# Shaping a minibinder against RimM

The binder covers a surface of strands and loops in the C-terminal half of ribosome maturation factor RimM from Corynebacterium efficiens, where hydrophobic side chains lie among acidic ones. It is a 76-residue minibinder that meets this surface with its N-terminal loop and its first and third helices.

Target sequence: MTTELQIGRVIKSHGIRGEVVVEVTTDDPDIRYAPGEVLHGRQTGREHTLTIDTARAHQGRLLIKFEEIPDRTAADSLRGTRFFAPPLEREDDEEGFYDHELEGLRIIHDGADIGVVTGVMHGPAGEILEVELTSGKEVLIPFVHAIVPEVDLEAGTATITPPDGLLDL

Starting design: SKIRIADEDIPAFRLFLAAFYKIVEYDKEFKNGKISEKEYYERTNKMVDNMDVTEEEKQVYYRIIDRVLEEAKKNQ

Predicted structure:
């Protein structure tokens, strides 16, 4: 048995680039409507599978661009579509880190402590760690799995695998 | 609010990383004497100006552009 919750509904199209205004009916919109998430929508007699490109706040609702919806005509066809998803696991609701948990972490690269996180810059698609290397040089480390595969709050460390040149800034 | 380590396969993060590495590339050219500080700002700002992102998002990129060059100048 698959239990699904309604997480939102398309109200109208917005602009000419295929964006839609979505009324949100979930307590977890930042998880449900994150870039890259695949939404399953139902409209009378039709089903949709849509991939979120961008989602941003818009007058108490969300303005969403889907990868599959290129223009206003396509977006208009989605009017009234309702989105459904299974309930979230409670552990997913508690994942993540506060800024203060990241500040002060030691940066481990190739098994060596090379610096400390001094802050977090909140970027358009994600976060960047502000890091002071033991040399005194400041570097910016994108907070992505490819570059930061592990954070260990108990040990107080963040392990990095940066591409060549990132630490040479 | 809590933040998570992002997956680089999300399209928005790929766009961000590409822009970030392009800024790093221009910074390297500045440090090697290939372009001036003025040319650095002209090229990086033009890149950001042409991105299809919100003004709020553009301000983050401008801040990154400044931080990267400020660090390069400390090592002059």
């Amino acid at each position: 048995m698959t239990t699904e919750l309604q997480i939102g509904r398309v109200i109208k199209s917005h602009g000419i680039r295929g964006e839609v205004v979505v009324e949100v009916t979930t307590d977890d919109p930042d998880i449900r409507y994150a870039p890259g998430e695949v939404l399953h929508g139902r409209q009378t007699g039709r089903e949709h599978t849509l991939t979120i490109d961008t989602a941003r706040a818009h007058q108490g609702r969300l303005l969403i661009k889907f990868e599959e919806i290129p223009d206003r005509t396509a977006a208009d066809s989605l009017r009234g579509t309702r989105f459904f998803a299974p309930p979230l696991e409670r552990e997913d609701d508690e994942e993540g880190f506060y800024d203060h948990e990241l500040e002060g972490l030691r940066i481990i690269h190739d098994g060596a402590d090379i610096g400390v996180v001094t802050g977090v810059m909140h970027g358009p698609a994600g976060e960047i760690l502000e890091v002071e290397l033991t040399s005194g040089k400041e570097v910016l480390i994108p907070f992505v799995h490819a570059i930061v595969p592990e954070v260990d709050l108990e040990a107080g460390t963040a392990t990095i695998t940066p591409p060549d040149g990132l630490l040479d800034l | 609010s809590k933040i998570r380590i992002a997956d680089e396969d999300i399209p928005a993060f790929r766009l961000f990383l590409a822009a970030f590495y392009k800024i790093v590339e221009y910074d390297k050219e500045f440090k090697n004497g290939k372009i001036s500080e003025k040319e650095y700002y002209e090229r990086t700002n033009k890149m950001v100006d042409n991105m299809d992102v919100t003004e709020e998002e553009k301000q983050v990129y401008y801040r990154i552009i400044d931080r990267v060059l400020e660090e390069a100048k400390k090592n002059q």

All structures and outcomes here come from a model's predictions, and none from experiment. Each candidate makes replacements in the working design, the best binder so far, and is compared with it.

## 1. What do I3->A, D52->Y and I64->M do?

This candidate is predicted to bind worse, so the starting design stays. Binder loop residue I3 rests against target L102 and F143, I64 in helix 3 against target M121 and I128, and D52 has no steady partner. Lost hydrophobic packing is a plausible cause, but the model cannot place the candidate reliably.

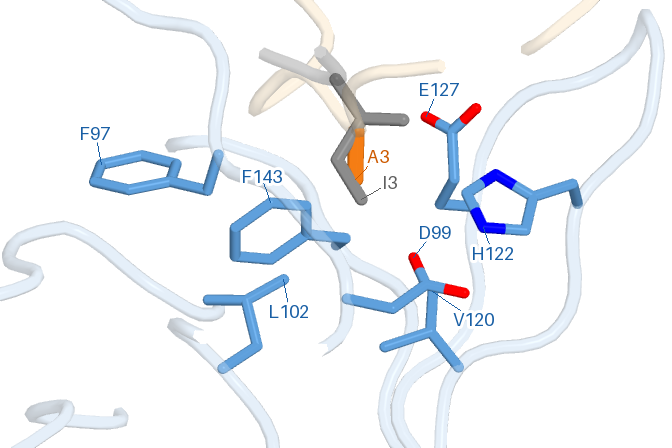
I3->A near target F97, L102 and F143, with the old side chain gray, the new one orange and target residues blue. In every panel, a dashed line is a polar contact in that particular model; a bond that most other predictions lack is treated as absent in the text.

## 2. How does E71->V fare?

It is predicted to bind much better and becomes the working design. In helix 3, E71 hydrogen-bonds to the backbone of target E138 but also brings two negative charges together. Valine lies against target E138 and L140. Removing the repulsion and adding hydrophobic contact probably outweigh the lost bond.

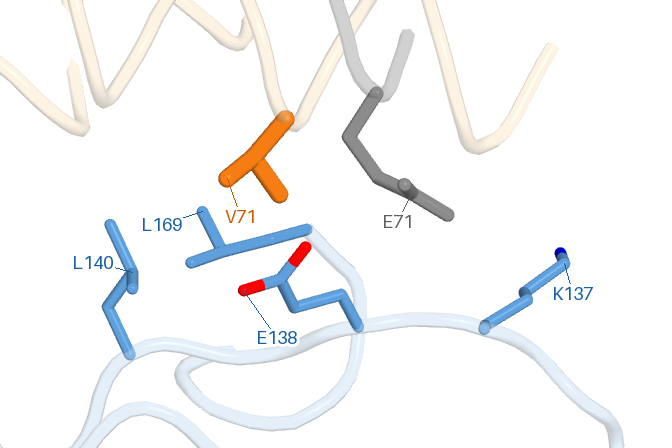
E71->V beside target K137, E138 and L140.

## 3. What follows from I5->T, Y61->K and V71->R?

Binding becomes far less likely, by the model, and the candidate is dropped. Binder I5 nestles against target F97, F143 and V144, Y61 against target P124, and V71 against target L140. Polar replacements may suit these nonpolar partners poorly, though no dependable pose shows which matters.

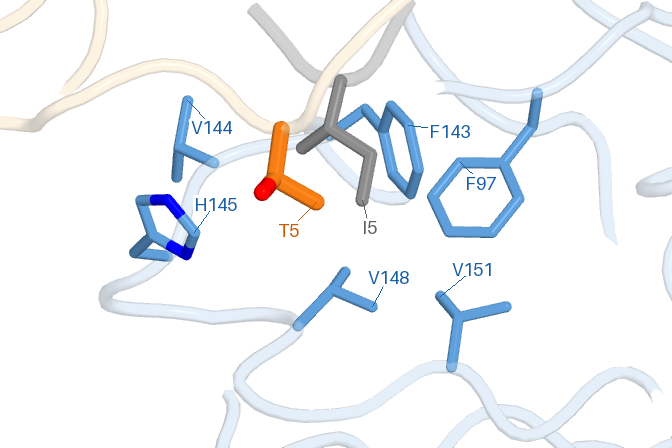
I5->T among target F97, F143 and V144.

## 4. What happens with D27->G and V60->D?

The pair is predicted to bind much better, and both are carried forward. Binder position 27, in helix 1, only grazes target L169 before and after. In helix 3, D60 meets target G123 and P124 as valine does. Elsewhere, binder E8 regains a hydrogen bond to target A146, but the contacts do not explain so large a gain.

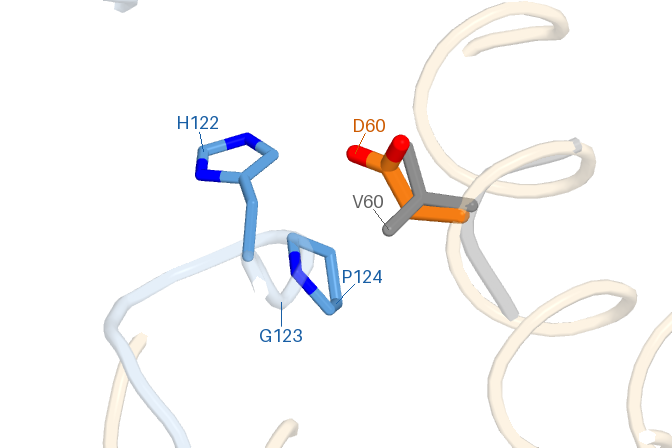
V60->D near target G123 and P124, with the old binder laid onto the new pose.

## 5. What about A6->L, E8->R and L17->R?

Predicted binding is far worse, so none is kept. Binder L6 loses a backbone hydrogen bond with target F143, and R8 turns from target A146 to target D27. In helix 1, L17 covers target P142 and V144, whereas arginine only brushes V144. Together these losses may loosen the hold on this target segment.

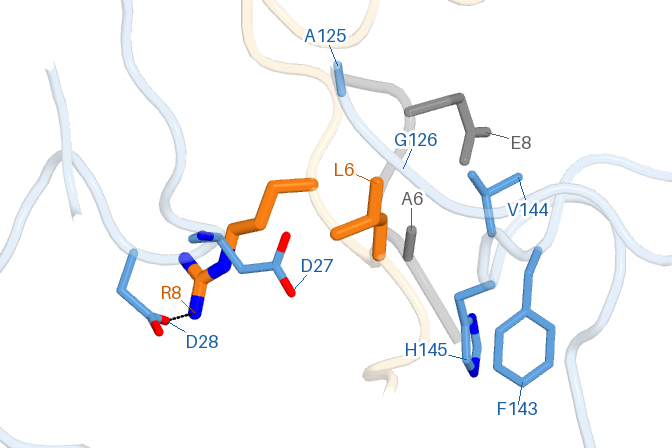
A6->L and E8->R with target D27, F143 and H145.

## 6. What is the effect of K2->E and I3->K?

The candidate is about as likely to bind, by the model, and the working design stands. Binder E2 still touches target G96 and Y98. K3 keeps the backbone bond with target F97 and trades packing against target L102, V120 and F143 for a salt bridge with target D99, which may compensate.

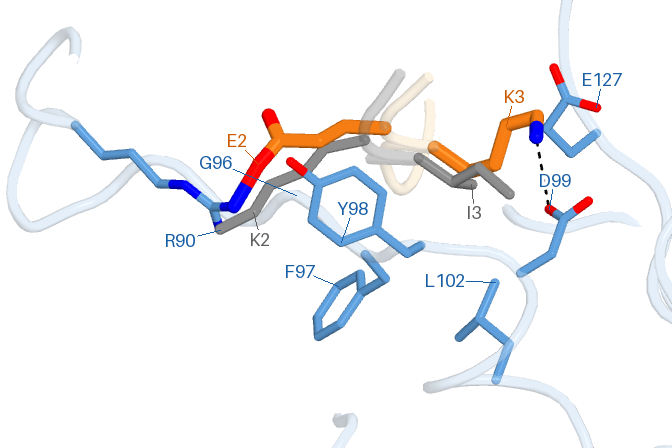
I3->K and K2->E near target F97, Y98 and D99.

## 7. How does K28->I compare?

Predicted binding is essentially unchanged, so lysine stays. Isoleucine at this helix 1 position keeps contact with target D168 and L169 but cannot hydrogen-bond to the backbone of target G165. That bond appears dispensable.

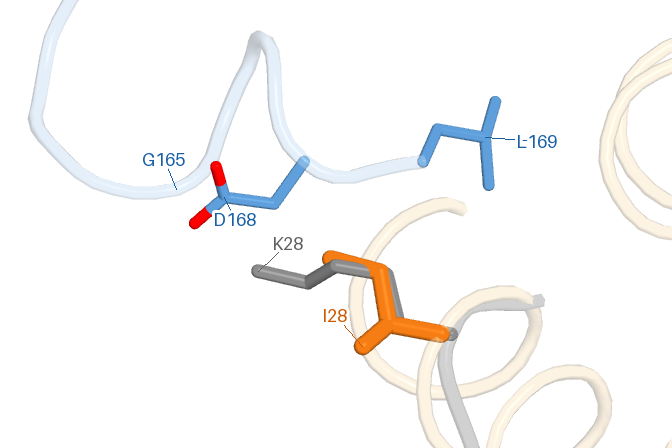
K28->I beside target G165, D168 and L169.

## 8. What do I3->H, F16->Y and K28->M bring?

They make binding less likely, by the model, and are set aside. Binder H3 hydrogen-bonds to target D99 but loses target V120. Y16 keeps the partners of phenylalanine, target P124, A125 and I128, while M28 loses the bond to target G165. Added polarity beside hydrophobic partners might contribute, but no replacement is isolated.

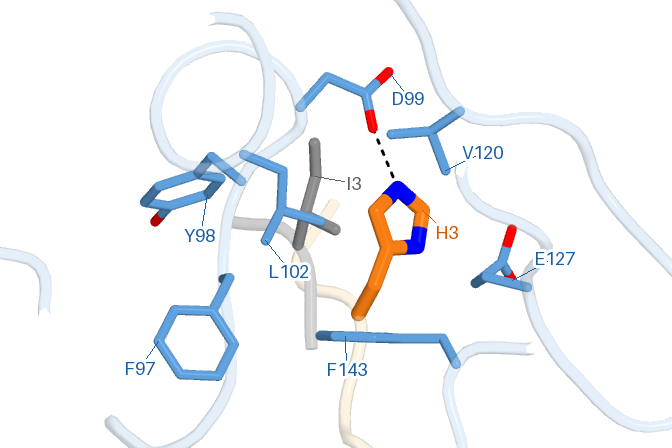
I3->H among target D99, L102, V120 and F143.

## 9. Where do A6->W and D49->E lead?

The candidate is predicted to bind about equally well and is not adopted. Binder position 49, in helix 2, makes no lasting target contact. W6 keeps the backbone bond with target H145 and loses the one with target F143, just as L6 does. This suggests that candidate 5 suffers mainly from its arginines.

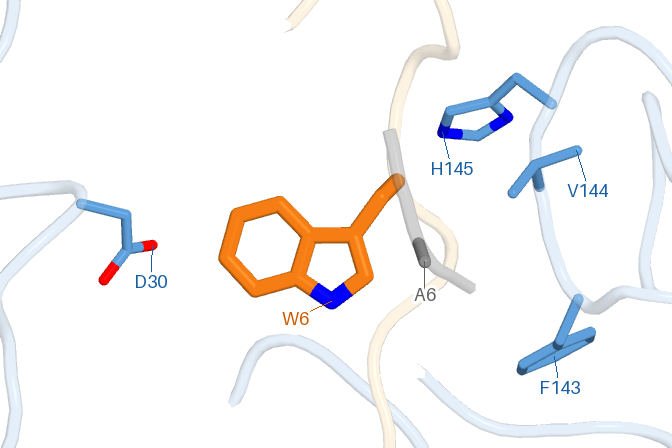
A6->W near target F143, V144 and H145.

## 10. What comes of R4->M and E57->D?

By the model, binding is about as likely as before, and neither is kept. Binder loop residue R4 skims target E95 and G96, and methionine settles against them with no evident benefit. In helix 3, the shorter D57 still reaches target P124.

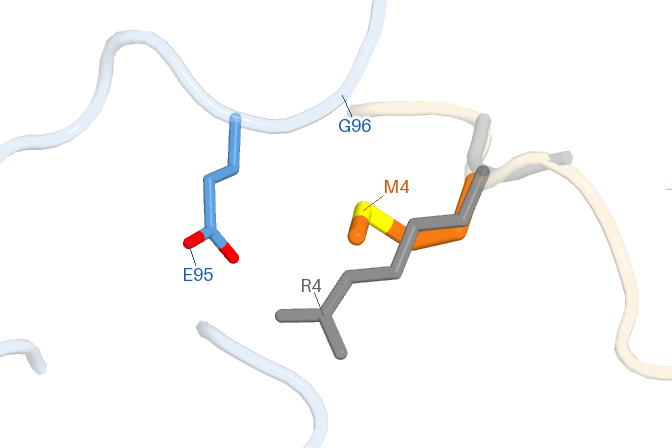
R4->M beside target E95 and G96, with the old binder overlaid on the new pose.

## 11. How do E8->F, F16->L and R63->H fare?

This set is predicted to bind worse and is discarded. Binder F8 still touches target A146 but cannot bond to its backbone. L16 meets target A125 and G126, giving up P124 and I128, while H63 leans on target M121. The lost bond or the smaller side chain at binder position 16 could be responsible.

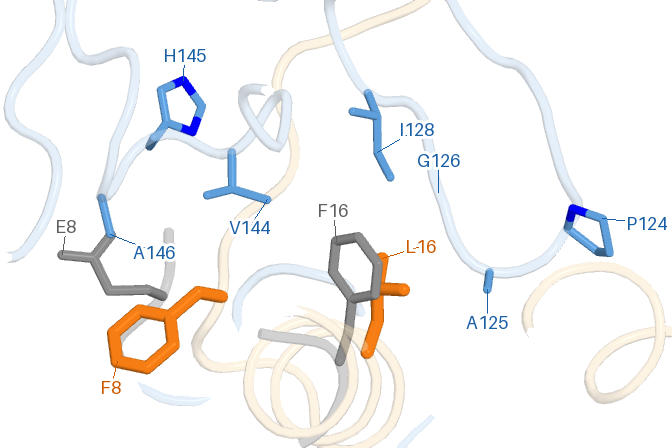
F16->L and E8->F with target P124, A125, I128 and A146.

## 12. What happens with I5->L and A12->L?

Predicted binding holds level, and the working design remains. Binder L5 keeps target F143, V144 and H145 as neighbors, exchanges target F97 for V148, and loses a backbone hydrogen bond to H145. In helix 1, L12 gives up target T25 and scarcely reaches target A125. Leucine seems an adequate substitute in the loop.

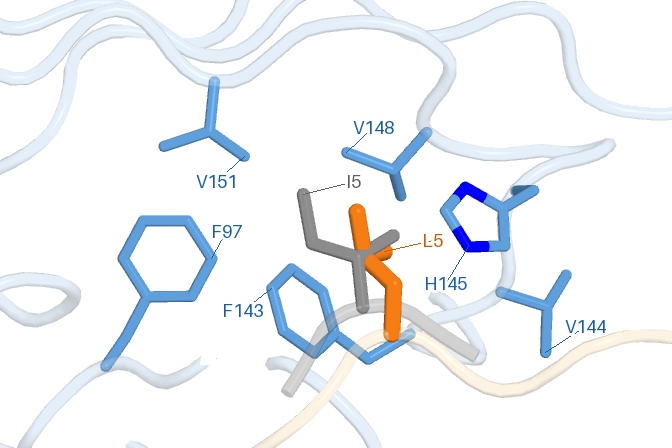
I5->L among target F97, F143 and V148.

## 13. What about I10->K and Y61->V?

The model finds binding about equally likely, so neither is taken up. Binder position 10 loses a faint contact with target D27, and position 61 no longer reaches target P124. Neither contact seems essential, which hints that losing Y61 is not the main trouble in candidate 3.

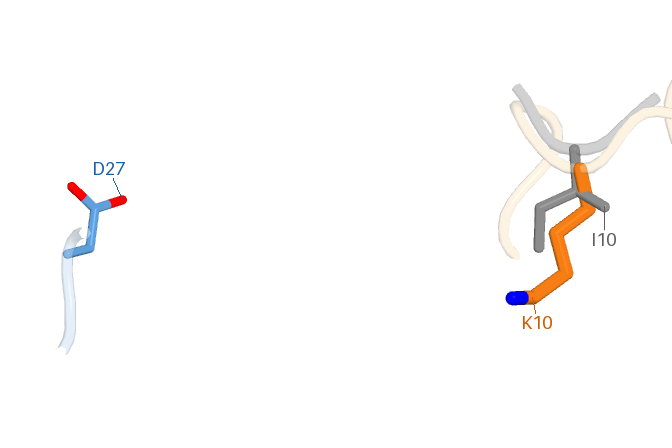
I10->K near target D27.

## 14. What do K2->F, K31->L and R63->Q do?

The result is less likely to bind, by the model, and is dropped. Binder F2 keeps target G96, F97 and Y98, and position 63 remains marginal. In helix 1, L31 removes a like charge near target K137 but forfeits hydrogen bonds to the backbone of target D168 and L169. Those bonds may matter more than the repulsion.

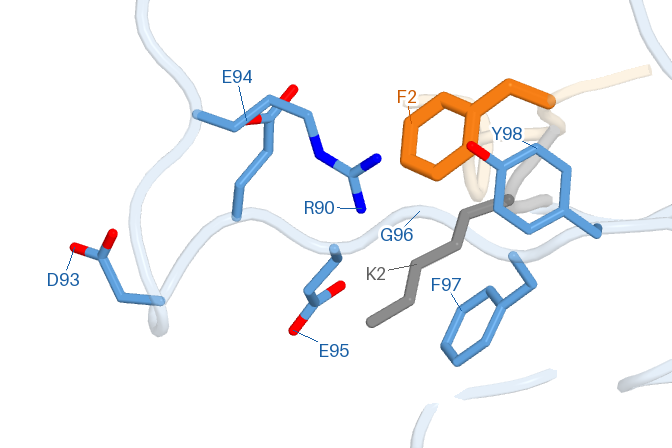
K2->F beside target G96, F97 and Y98.

## 15. How do E8->H and N75->M compare?

They are predicted to bind far worse and are not retained. Both keep their neighbors but lose hydrogen bonds to the target backbone: binder position 8 to A146, and position 75, in helix 3, to E138 and L169. Since candidate 2 improves while losing the A146 bond, the N75 bonds may be the greater loss.

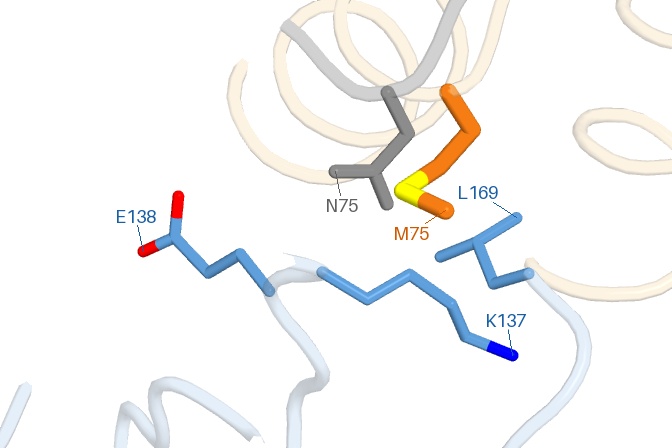
N75->M beside target K137, E138 and L169.

## 16. What follows from D7->V, T54->Q and V68->W?

By the model, this candidate is much less likely to bind, and the working design stays. Binder V7 rests on target H145, Q54 has no steady partner, and W68 in helix 3 reaches target L140 as well as L169. Meanwhile binder I5 and E8 lose their hydrogen bonds to target H145 and A146. The bulky tryptophan or the altered loop may shift the fit.

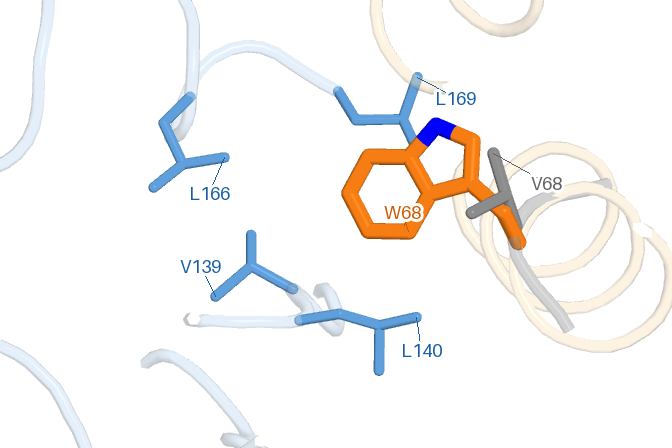
V68->W near target L140, L166 and L169, with the old binder laid onto the new pose.

## 17. What is the effect of I5->R, F13->V and D52->N?

The candidate is predicted to bind better and becomes the working design. Binder R5 keeps contact with target F143, V144 and H145, adds a salt bridge with target E95, and hydrogen-bonds to the backbone of target V148 and P149. V13 only grazes the target, and N52 has no steady partner. Arginine, with its long stem and charged tip, is the likeliest contributor, although it is not tested alone.

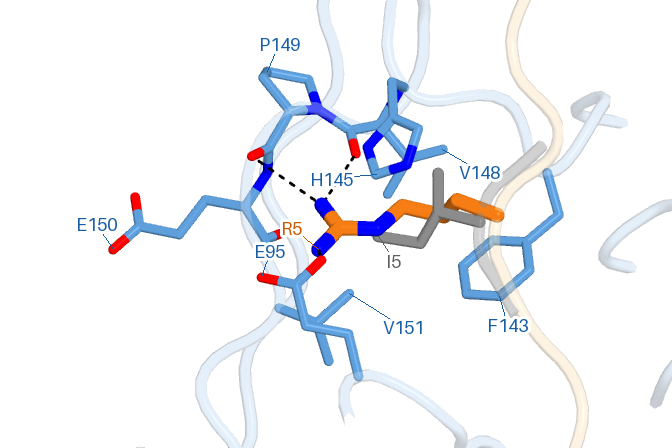
I5->R with target E95, F143, V148 and P149.

## What does this target want from a binder?

The best design overall is candidate 17, which carries I5->R, F13->V, D27->G, D52->N, V60->D and E71->V. It is predicted to bind far better than the start.

Final design: SKIRRADEDIPAVRLFLAAFYKIVEYGKEFKNGKISEKEYYERTNKMVDNMNVTEEEKQDYYRIIDRVLEVAKKNQ

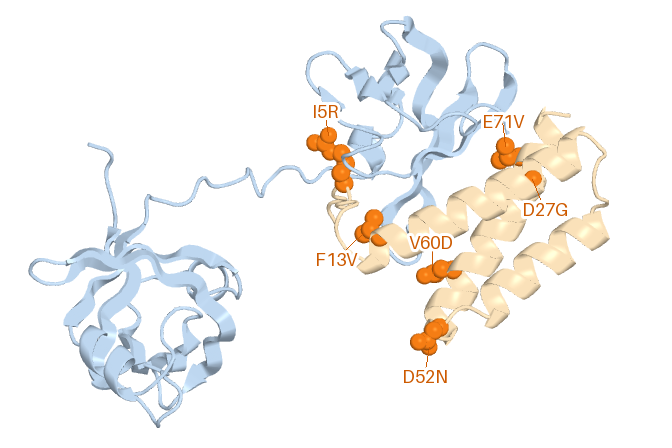
The final complex, with the target pale blue, the binder pale orange and side chains that differ from the start as orange spheres.

In the binder's N-terminal loop, the predictions favor backbone pairing from positions 3 and 6 to target F97 and H145. Position 3 accepts isoleucine, or a lysine that reaches target D99. Position 5 accepts isoleucine or leucine, and the best design has arginine there. Every candidate that replaces E8 fares worse, though always with other replacements present.

Along the helices, the predictions favor hydrophobic binder residues at 16, 17, 20, 64 and 71, covering target I128, L140 and P142. Around them, binder K31 and N75 bond to the target backbone, and R67 pairs with target E130 and E138. Binder G27 and D60 are favored as a pair, for unclear reasons.

The clearest thing to avoid is a negative charge at binder position 71, beside target E138. Less directly, the predictions argue against arginine at 17 or 71, tryptophan at 68, and nonpolar replacements that remove the hydrogen bonds at 31 and 75.